Mutating a helical minibinder against the protein O13629

A leucine sits beside an isoleucine on one helix of the target, the protein with UniProt accession O13629, with loops and charged side chains nearby.

Target sequence: MLEAVTNPKSSLATFSKQLNGLLQAKVVVCKSVNPYFNLALENYLYENSTAKHCLLLYTNSPSVIIGRNQNPWVEANVKLCRDNFVNIIRRKSGGGTVFHDFGNLNYSVLMNREEFSHTENASIMIQALRNLGVHARLNQRHDIVLAQSQRKISGSAYKISRNRCYHHGTMLLNSDLEGVREYLRSPSTGILSKGVSSTRSPVSNTKLLKAEFIKQVISCFLLHKSHSTTTKPLSKPRASSKRLYDIEPKSVITLEQNDLLGVPSILKAVNELQSWEWTFGQTPSFKQHLESTELSVSMDISVVHGRLEKVIFSTPNATLEHELSSIPWTGLCYESGFANTFLISGIHSKEAISILKWISDSI

Starting binder, 99 residues: DPEEKARELLEKAFELMRQGDYDEAVRMLQDAIQTARDIGDKEMQAVALAALGLAYERLKDLQRAMDYLEQAIRVAEQTNDEWLIEQIKYFLEWVKKEQ

A model of the two together, with the target as the first chain:
């Protein structure tokens, strides 16, 4: 915790020292459960950390995290998430959609690009699991699976730029695996999407205590990075959960969201991640075809940047078709209830109103 | 011309809502409601109140959304526009299902 709040002059100097220490830290454990802050912090460390390798550990409140190039209406039940206060967040890395809750641990290793390895960070996680009695291996998709059941316990993704990269993933400890199914089951039909599709695998929990797993991950991470610089073999087998920061206490920082309220670039990143334009507006262009046999109508929608580009109706009633086509569809956000403004603005035939209500019920 | 001003405010608010600019739409609708009150146009007042309820529903403030829709119904019932009353009641029920 920063002591800054109770002494303004000391707080400025203390804050600057703590921020500089953060950028040099080898391990950051973030206590915040705010997924927007945690992803903003990850990007901040990605861009600004001076450590050769930095491990970030955090947990999110219930959230659906979609990959950079995914379609949220294909990958998740957007309405159910909203109704149950489950966040939907587009992350900056590629890959598929995941559900986070209080029962999983997220890990991110930030490094210089020349240090990137698909397998090195997975090895560290597998060693931490082994030290706690969980036997796991890396599969062909680079997922960590239980050795016996082959069920997935950790997936990962990465972001690589010219100078820096990060490799991040989730470790399932005691997550609500049934809740995962509900939020990730899209009710949408008729979508033809160019977005990246998720590949879903059977999952399991490790049943490990989060605090014990964190300690082992930190210990394995610090020992691994220490041995790579000294060329000495790893020391004696660990028989118990030794305190992770006992090895390099100054290089491990525990952080809360309030510690970084004074960093404008983090606040700006949080606002961007929370924005509709990022989460939904960055969706790859897609089309949707919807039909109602009861109303004898079909609708074809083109969506670009999350907004309606073109809407075409087909119905035997030419007067109705013309009436529906005269509605200013272009530019509307693609979201549940987007037709509702037309129900209270202007006069439409009873047939057109029925179709507008059908649209509101279908999307 | 106050009637033209109120109509222009309402039209701009609907345009903002279609673009997803709900916070700005709310500010404009508050002006439209007051202008409609000033000229005694109950139908325009009811439409503006209903639109304000829709804007708050989009902003995820379901309590305010329901409050303004209920106000819109009360004002609309002072008119002879049965179609308007029916649509506002439909939207209120739609919003209630979101809870």
């Amino acid at each position: 915790m920063l002591e800054a709040v109770t002494n303004p002059k000391s707080s400025l100097a203390t804050f600057s020292k703590q921020l500089n220490g953060l950028l040099q830290a080898k391990v950051v454990v973030c206590k915040s459960v705010n997924p927007y802050f945690n992803l903003a912090l990850e990007n901040y460390l990605y861009e600004n950390s001076t450590a050769k390798h930095c491990l970030l550990l955090y947990t999110n409140s219930p959230s659906v995290i979609i990959g950079r190039n995914q379609n949220p209406w294909v990958e998740a039940n957007v309405k159910l998430c909203r109704d149950n206060f489950v966040n939907i967040i587009r992350r900056k890395s590629g890959g598929g959609t995941v559900f986070h809750d209080f029962g999983n641990l997220n890990y991110s290793v930030l490094m210089n690009r020349e240090e990137f390895s698909h397998t090195e960070n997975a090895s560290i996680m597998i060693q931490a699991l082994r030290n706690l009695g969980v036997h796991a291996r890396l599969n062909q998709r680079h997922d960590i699976v239980l050795a016996q059941s082959q069920r997935k316990i950790s997936g990962s993704a990465y972001k690589i730029s010219r100078n820096r990269c990060y490799h991040h993933g989730t470790m399932l400890l005691n997550s609500d695996l049934e809740g995962v199914r509900e939020y990730l089951r899209s009710p949408s039909t008729g979508i033809l999407s160019k977005g990246v599709s998720s590949t879903r695998s059977p999952v399991s929990n490790t049943k490990l205590l989060k605090a014990e797993f964190i300690k082992q991950v930190i210990s394995c991470f610090l020992l691994h990075k220490s041995h790579s610089t000294t060329t000495k073999p790893l020391s004696k087998p660990r028989a118990s959960s030794k305190r992770l920061y006992d090895i390099e206490p100054k290089s491990v920082i525990t952080l809360e969201q309030n510690d970084l309220l004074g960093v404008p670039s983090i606040l700006k990143a949080v606002n961007e991640l929370q924005s509709w334009e990022w989460t939904f507006g960055q969706t790859p262009s897609f089309k949707q075809h919807l039909e109602s046999t009861e109303l004898s109508v079909s609708m074809d929608i083109s969506v670009v940047h999350g907004r309606l580009e073109k809407v075409i109706f087909s119905t035997p009633n030419a007067t109705l078709e013309h009436e529906l086509s005269s509605i200013p569809w272009t530019g509307l956000c693609y979201e549940s209830g987007f037709a509702n403004t037309f129900l209270i603005s202007g006069i439409h035939s009873k047939e057109a109103i029925s179709i507008l209500k059908w649209i509101s019920d279908s999307i | 011309d106050p009637e033209e001003k109120a109509r222009e405010l309402l039209e701009k608010a609907f345009e903002l809502m279609r673009q997803g600019d709900y916070d700005e739409a709310v500010r404009m609708l508050q002006d439209a409601i007051q202008t409609a009150r000033d000229i005694g146009d109950k139908e325009m007042q009811a439409v503006a109140l209903a639109a304000l309820g829709l804007a708050y529903e989009r902003l995820k403030d379901l309590q305010r959304a329901m409050d303004y829709l209920e106000q819109a119904i009360r004002v609309a019932e002072q008119t002879n526009d049965e179609w308007l009353i029916e649509q506002i009641k439909y939207f209120l029920e739609w919003v209630k299902k979101e809870q």

Every structure and outcome here is computed by prediction, with nothing measured in a laboratory. Each candidate mutates the running best, initially the starting binder, which has no reliable placement on the target.

Q87F replaces a glutamine on binder helix 5 whose contacts are therefore unknown. The variant's predicted affinity sinks below the running best. Its placement is also uncertain, so contacts cannot explain the drop.

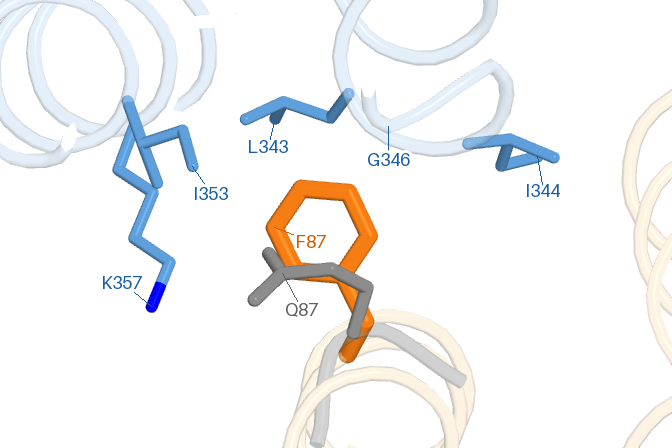
Q87F, with the old side chain gray, the new one orange, and target residues including Leu343, Ile344 and Ile353 blue. Here and below, any dashes link polar atoms that lie close in one sampled model; the text counts only contacts that most of the models share.

W83S removes a tryptophan, likewise without known partners, from the same helix. Modelled binding is essentially unaffected. Ser83 just grazes target Ile353, and the starting binder stays in place.

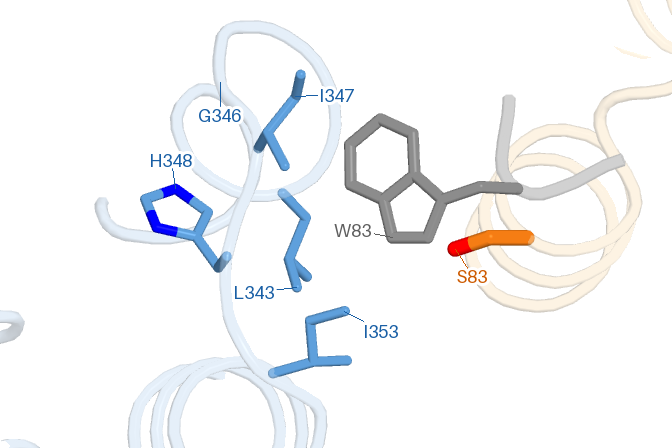
W83S near target Leu343, His348 and Ile353.

R18Y changes an arginine on helix 1, again with no assignable contacts. With it, the binder is predicted to bind less tightly. No dependable arrangement emerges to show why.

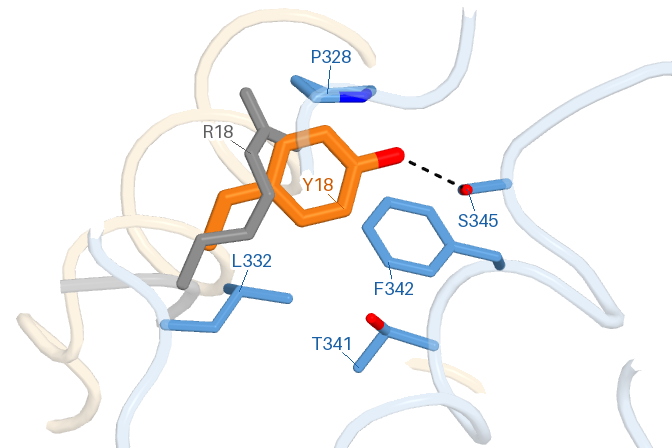
R18Y near target Pro328, Leu332 and Phe342.

Q87L returns to the glutamine on helix 5. Predicted affinity rises far above the running best, and the mutation is carried forward. Leu87 rests against target Leu343 and Ile344. These hydrophobic residues probably suit a moderate aliphatic side chain better than a polar amide or a bulky phenylalanine ring.

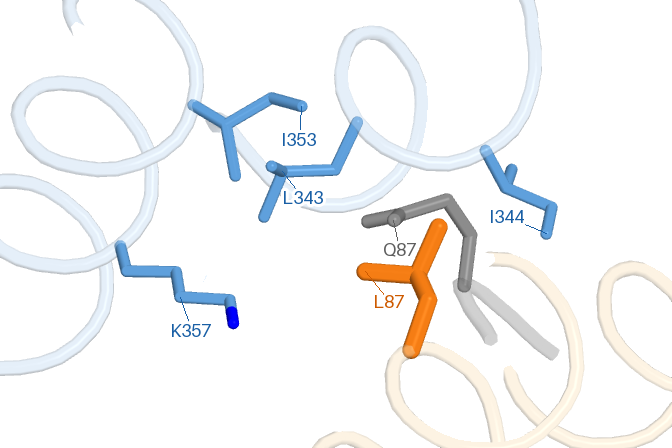
Q87L near target Leu343, Ile344 and Ile353.

Y90S replaces a helix 5 tyrosine that lies against target Lys357 and hydrogen bonds to its backbone and to Asp361. Computed binding is greatly diminished, and the binder loses its defined placement. Lost contacts may contribute, but so may serine itself, which is polar and a poor helix former.

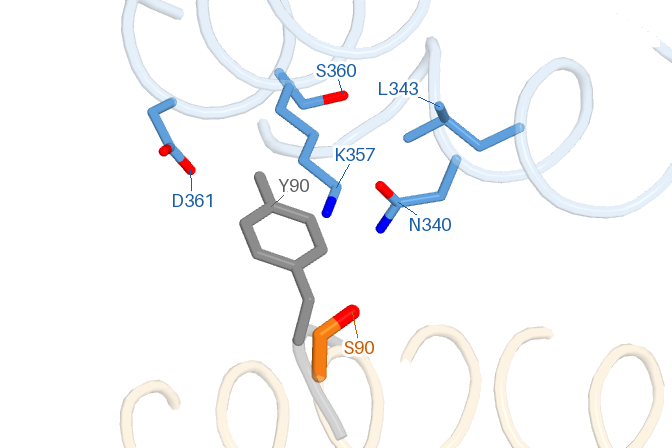
Y90S near target Leu343, Lys357 and Asp361.

K60D reverses the charge of a binder loop lysine touching target Arg82. The binder is expected to bind about as tightly, so Lys60 stays. Asp60 forms a salt bridge with Arg82, while contacts elsewhere come and go. An exposed ion pair may do little more than repay the cost of shedding water.

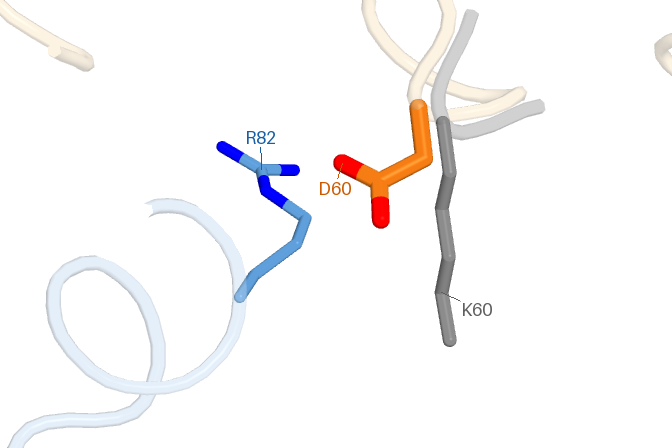
K60D beside target Arg82.

F91L shrinks a helix 5 residue that meets target Asn340, Leu343 and Ile344. The variant's modelled affinity climbs above the running best, which it replaces. Leu91 keeps the same partners. Among other shifts, binder Leu54 reaches target Thr341, and binder Leu87 trades Ile344 for Ile353. Leucine may let the helices settle more comfortably than the ring does.

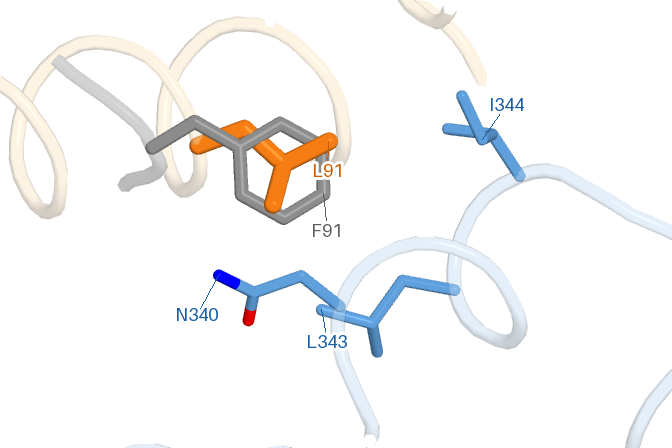
F91L near target Asn340, Leu343 and Ile344.

V47Y+W83H changes a helix 3 valine that skims target Ile344 and the tryptophan that now leans on target Lys350 and Ile353. Predicted binding is about the same, and neither mutation is kept. Tyr47 presses against Ile344, but His83 only brushes Ile353, and binder Leu87 and Leu91 leave target Leu343. Gains and losses may cancel.

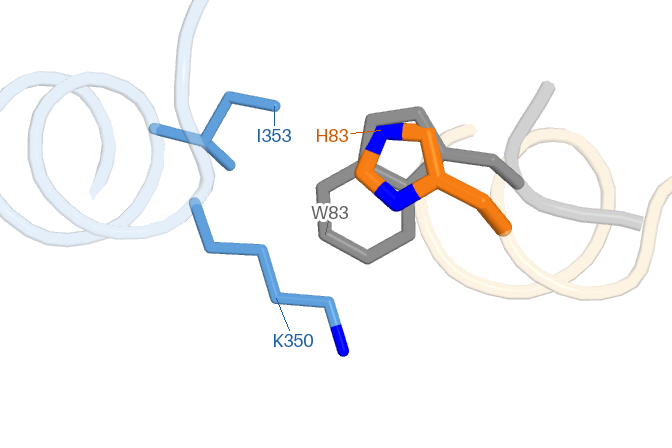
W83H near target Lys350 and Ile353.

R58K alters a helix 3 arginine that forms a salt bridge with target Glu335, hydrogen bonds to the backbone of Ser336, and sits near the like charge of Arg82. In the prediction, the binder holds about as tightly, so Arg58 remains. Lys58 loses the salt bridge but still touches Glu335 and bonds to Ser336, which may be enough.

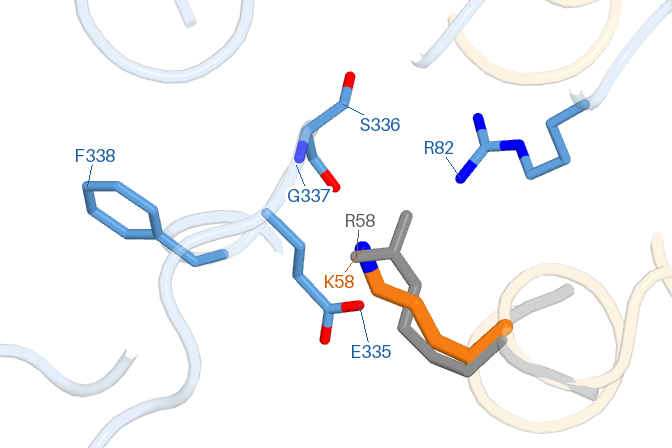
R58K near target Arg82, Glu335 and Ser336.

W83Q+L87W replaces the tryptophan contacting target Lys350 and Ile353 and the leucine contacting Leu343 and Ile353. Computed affinity falls far below the running best, and no reliable placement survives. Trp87 may be too large, echoing phenylalanine there, though the two mutations cannot be separated.

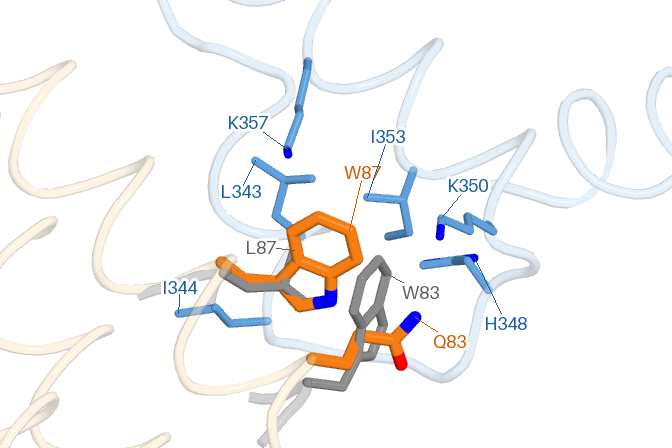
W83Q+L87W near target Leu343, Ile344, Lys350 and Ile353.

K60G+W83R removes the loop lysine's positive charge near target Arg82 and the tryptophan ring against target Lys350 and Ile353. Modelled binding is enhanced, and both mutations join the running best. Gly60 scarcely reaches Arg82, while Arg83 lies along Ile353 and hydrogen bonds to the backbone of target His348. Relieved repulsion, a more accommodating loop or the new bond could each help. Neither mutation is tested alone, and the neutral K60D result cautions against crediting charge relief by itself.

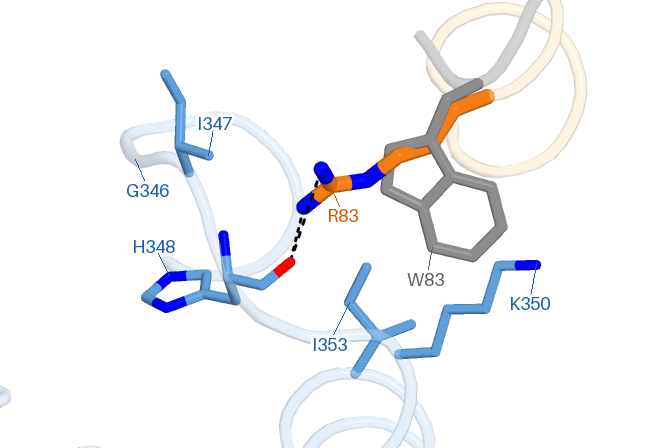
W83R near target His348, Lys350 and Ile353.

Y90A truncates the tyrosine, which here touches target Leu343 and Lys357 and hydrogen bonds to the Lys357 backbone and Asp361. The binder is predicted to bind about as tightly, and Tyr90 is retained. Ala90 makes only glancing contact with Lys357, so the ring and its bonds seem dispensable here. Alanine favors helices more than serine does, which may explain the contrast with Y90S, although the surrounding binder has also changed.

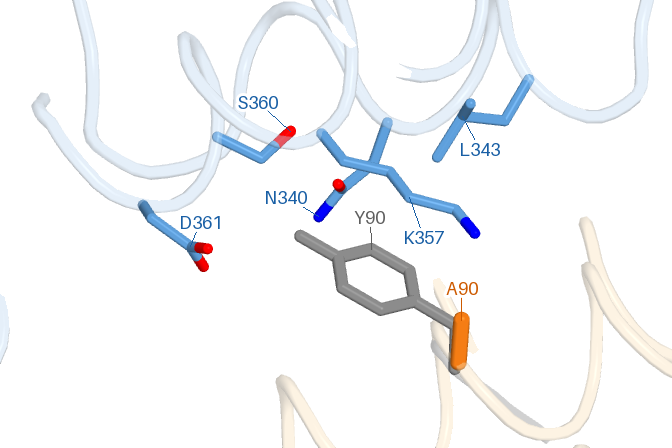
Y90A near target Leu343, Lys357 and Asp361.

L87V shortens the leucine resting on target Leu343 and Ile353. Expected affinity stays level with the running best, which keeps Leu87. Val87 reaches the same partners, while binder Val47 and Ala50 take over from Leu91 against target Ile344. This position seems to accept either modest aliphatic side chain.

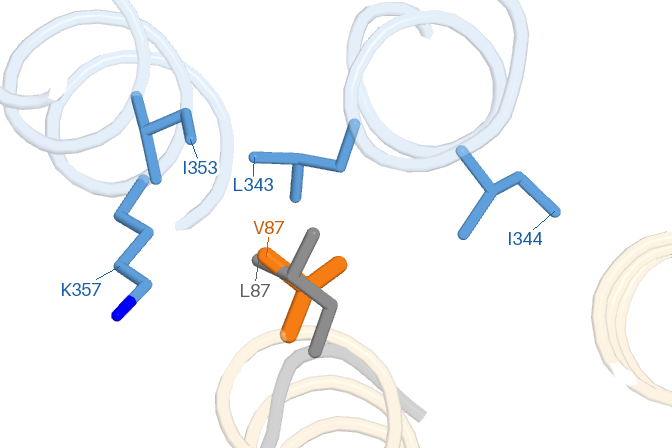
L87V near target Leu343, Ile344 and Ile353.

R58L+L62H replaces the arginine paired with target Glu335 and a helix 4 leucine touching target Asp83. Predicted binding is probably diminished, and the pair is set aside. Leu58 still touches Glu335 without a salt bridge, and His62 adds a hydrogen bond to Asp83. Since lysine is tolerated at position 58, losing the positive charge may be the cost, but His62 could also be responsible.

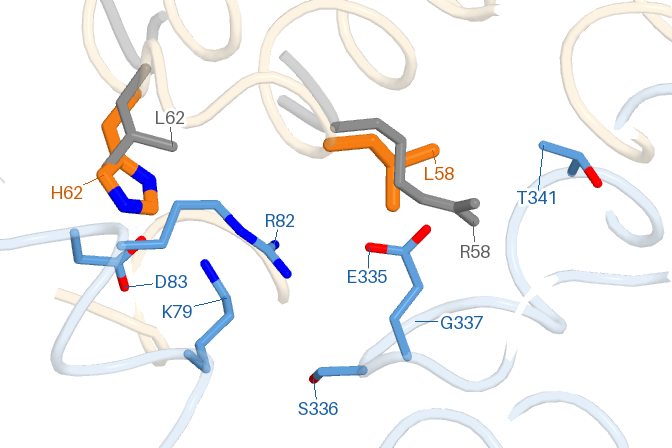
R58L+L62H near target Arg82, Asp83 and Glu335.

The best design overall is the K60G+W83R candidate, which carries K60G+W83R+Q87L+F91L relative to the start. It has a confidently modelled interface and far better predicted binding than the starting binder.

Its sequence: DPEEKARELLEKAFELMRQGDYDEAVRMLQDAIQTARDIGDKEMQAVALAALGLAYERLGDLQRAMDYLEQAIRVAEQTNDERLIELIKYLLEWVKKEQ

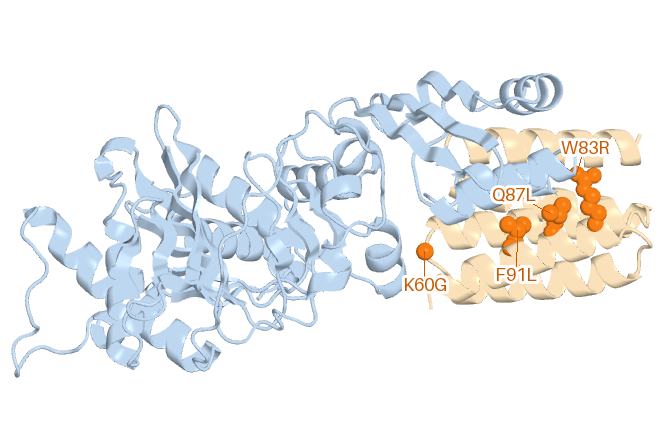
The whole final complex, with the target pale blue, the binder pale orange, and side chains that differ from the start as orange spheres.

The predictions favor a binder that lays helix 5 across target Leu343, Ile344 and Ile353. The clearest preferences are leucine or valine at binder position 87 and leucine over phenylalanine at 91. Arginine at 83 with glycine at 60 is favored as a pair. Position 90 accepts tyrosine or, in the best design, alanine.

Around that core, the predictions support keeping binder Arg18, which lies against target Pro328, Leu332 and Phe342, and probably a positive side chain at 58 facing target Glu335. Binder Phe14, Met17, Leu54 and Trp94 add packing, and binder Glu57 pairs with target Lys79, though none of these positions is varied. The substitutions to avoid are glutamine or large aromatic rings at 87, serine at 90 and tyrosine at 18. An added salt bridge or hydrogen bond does not by itself ensure tighter predicted binding.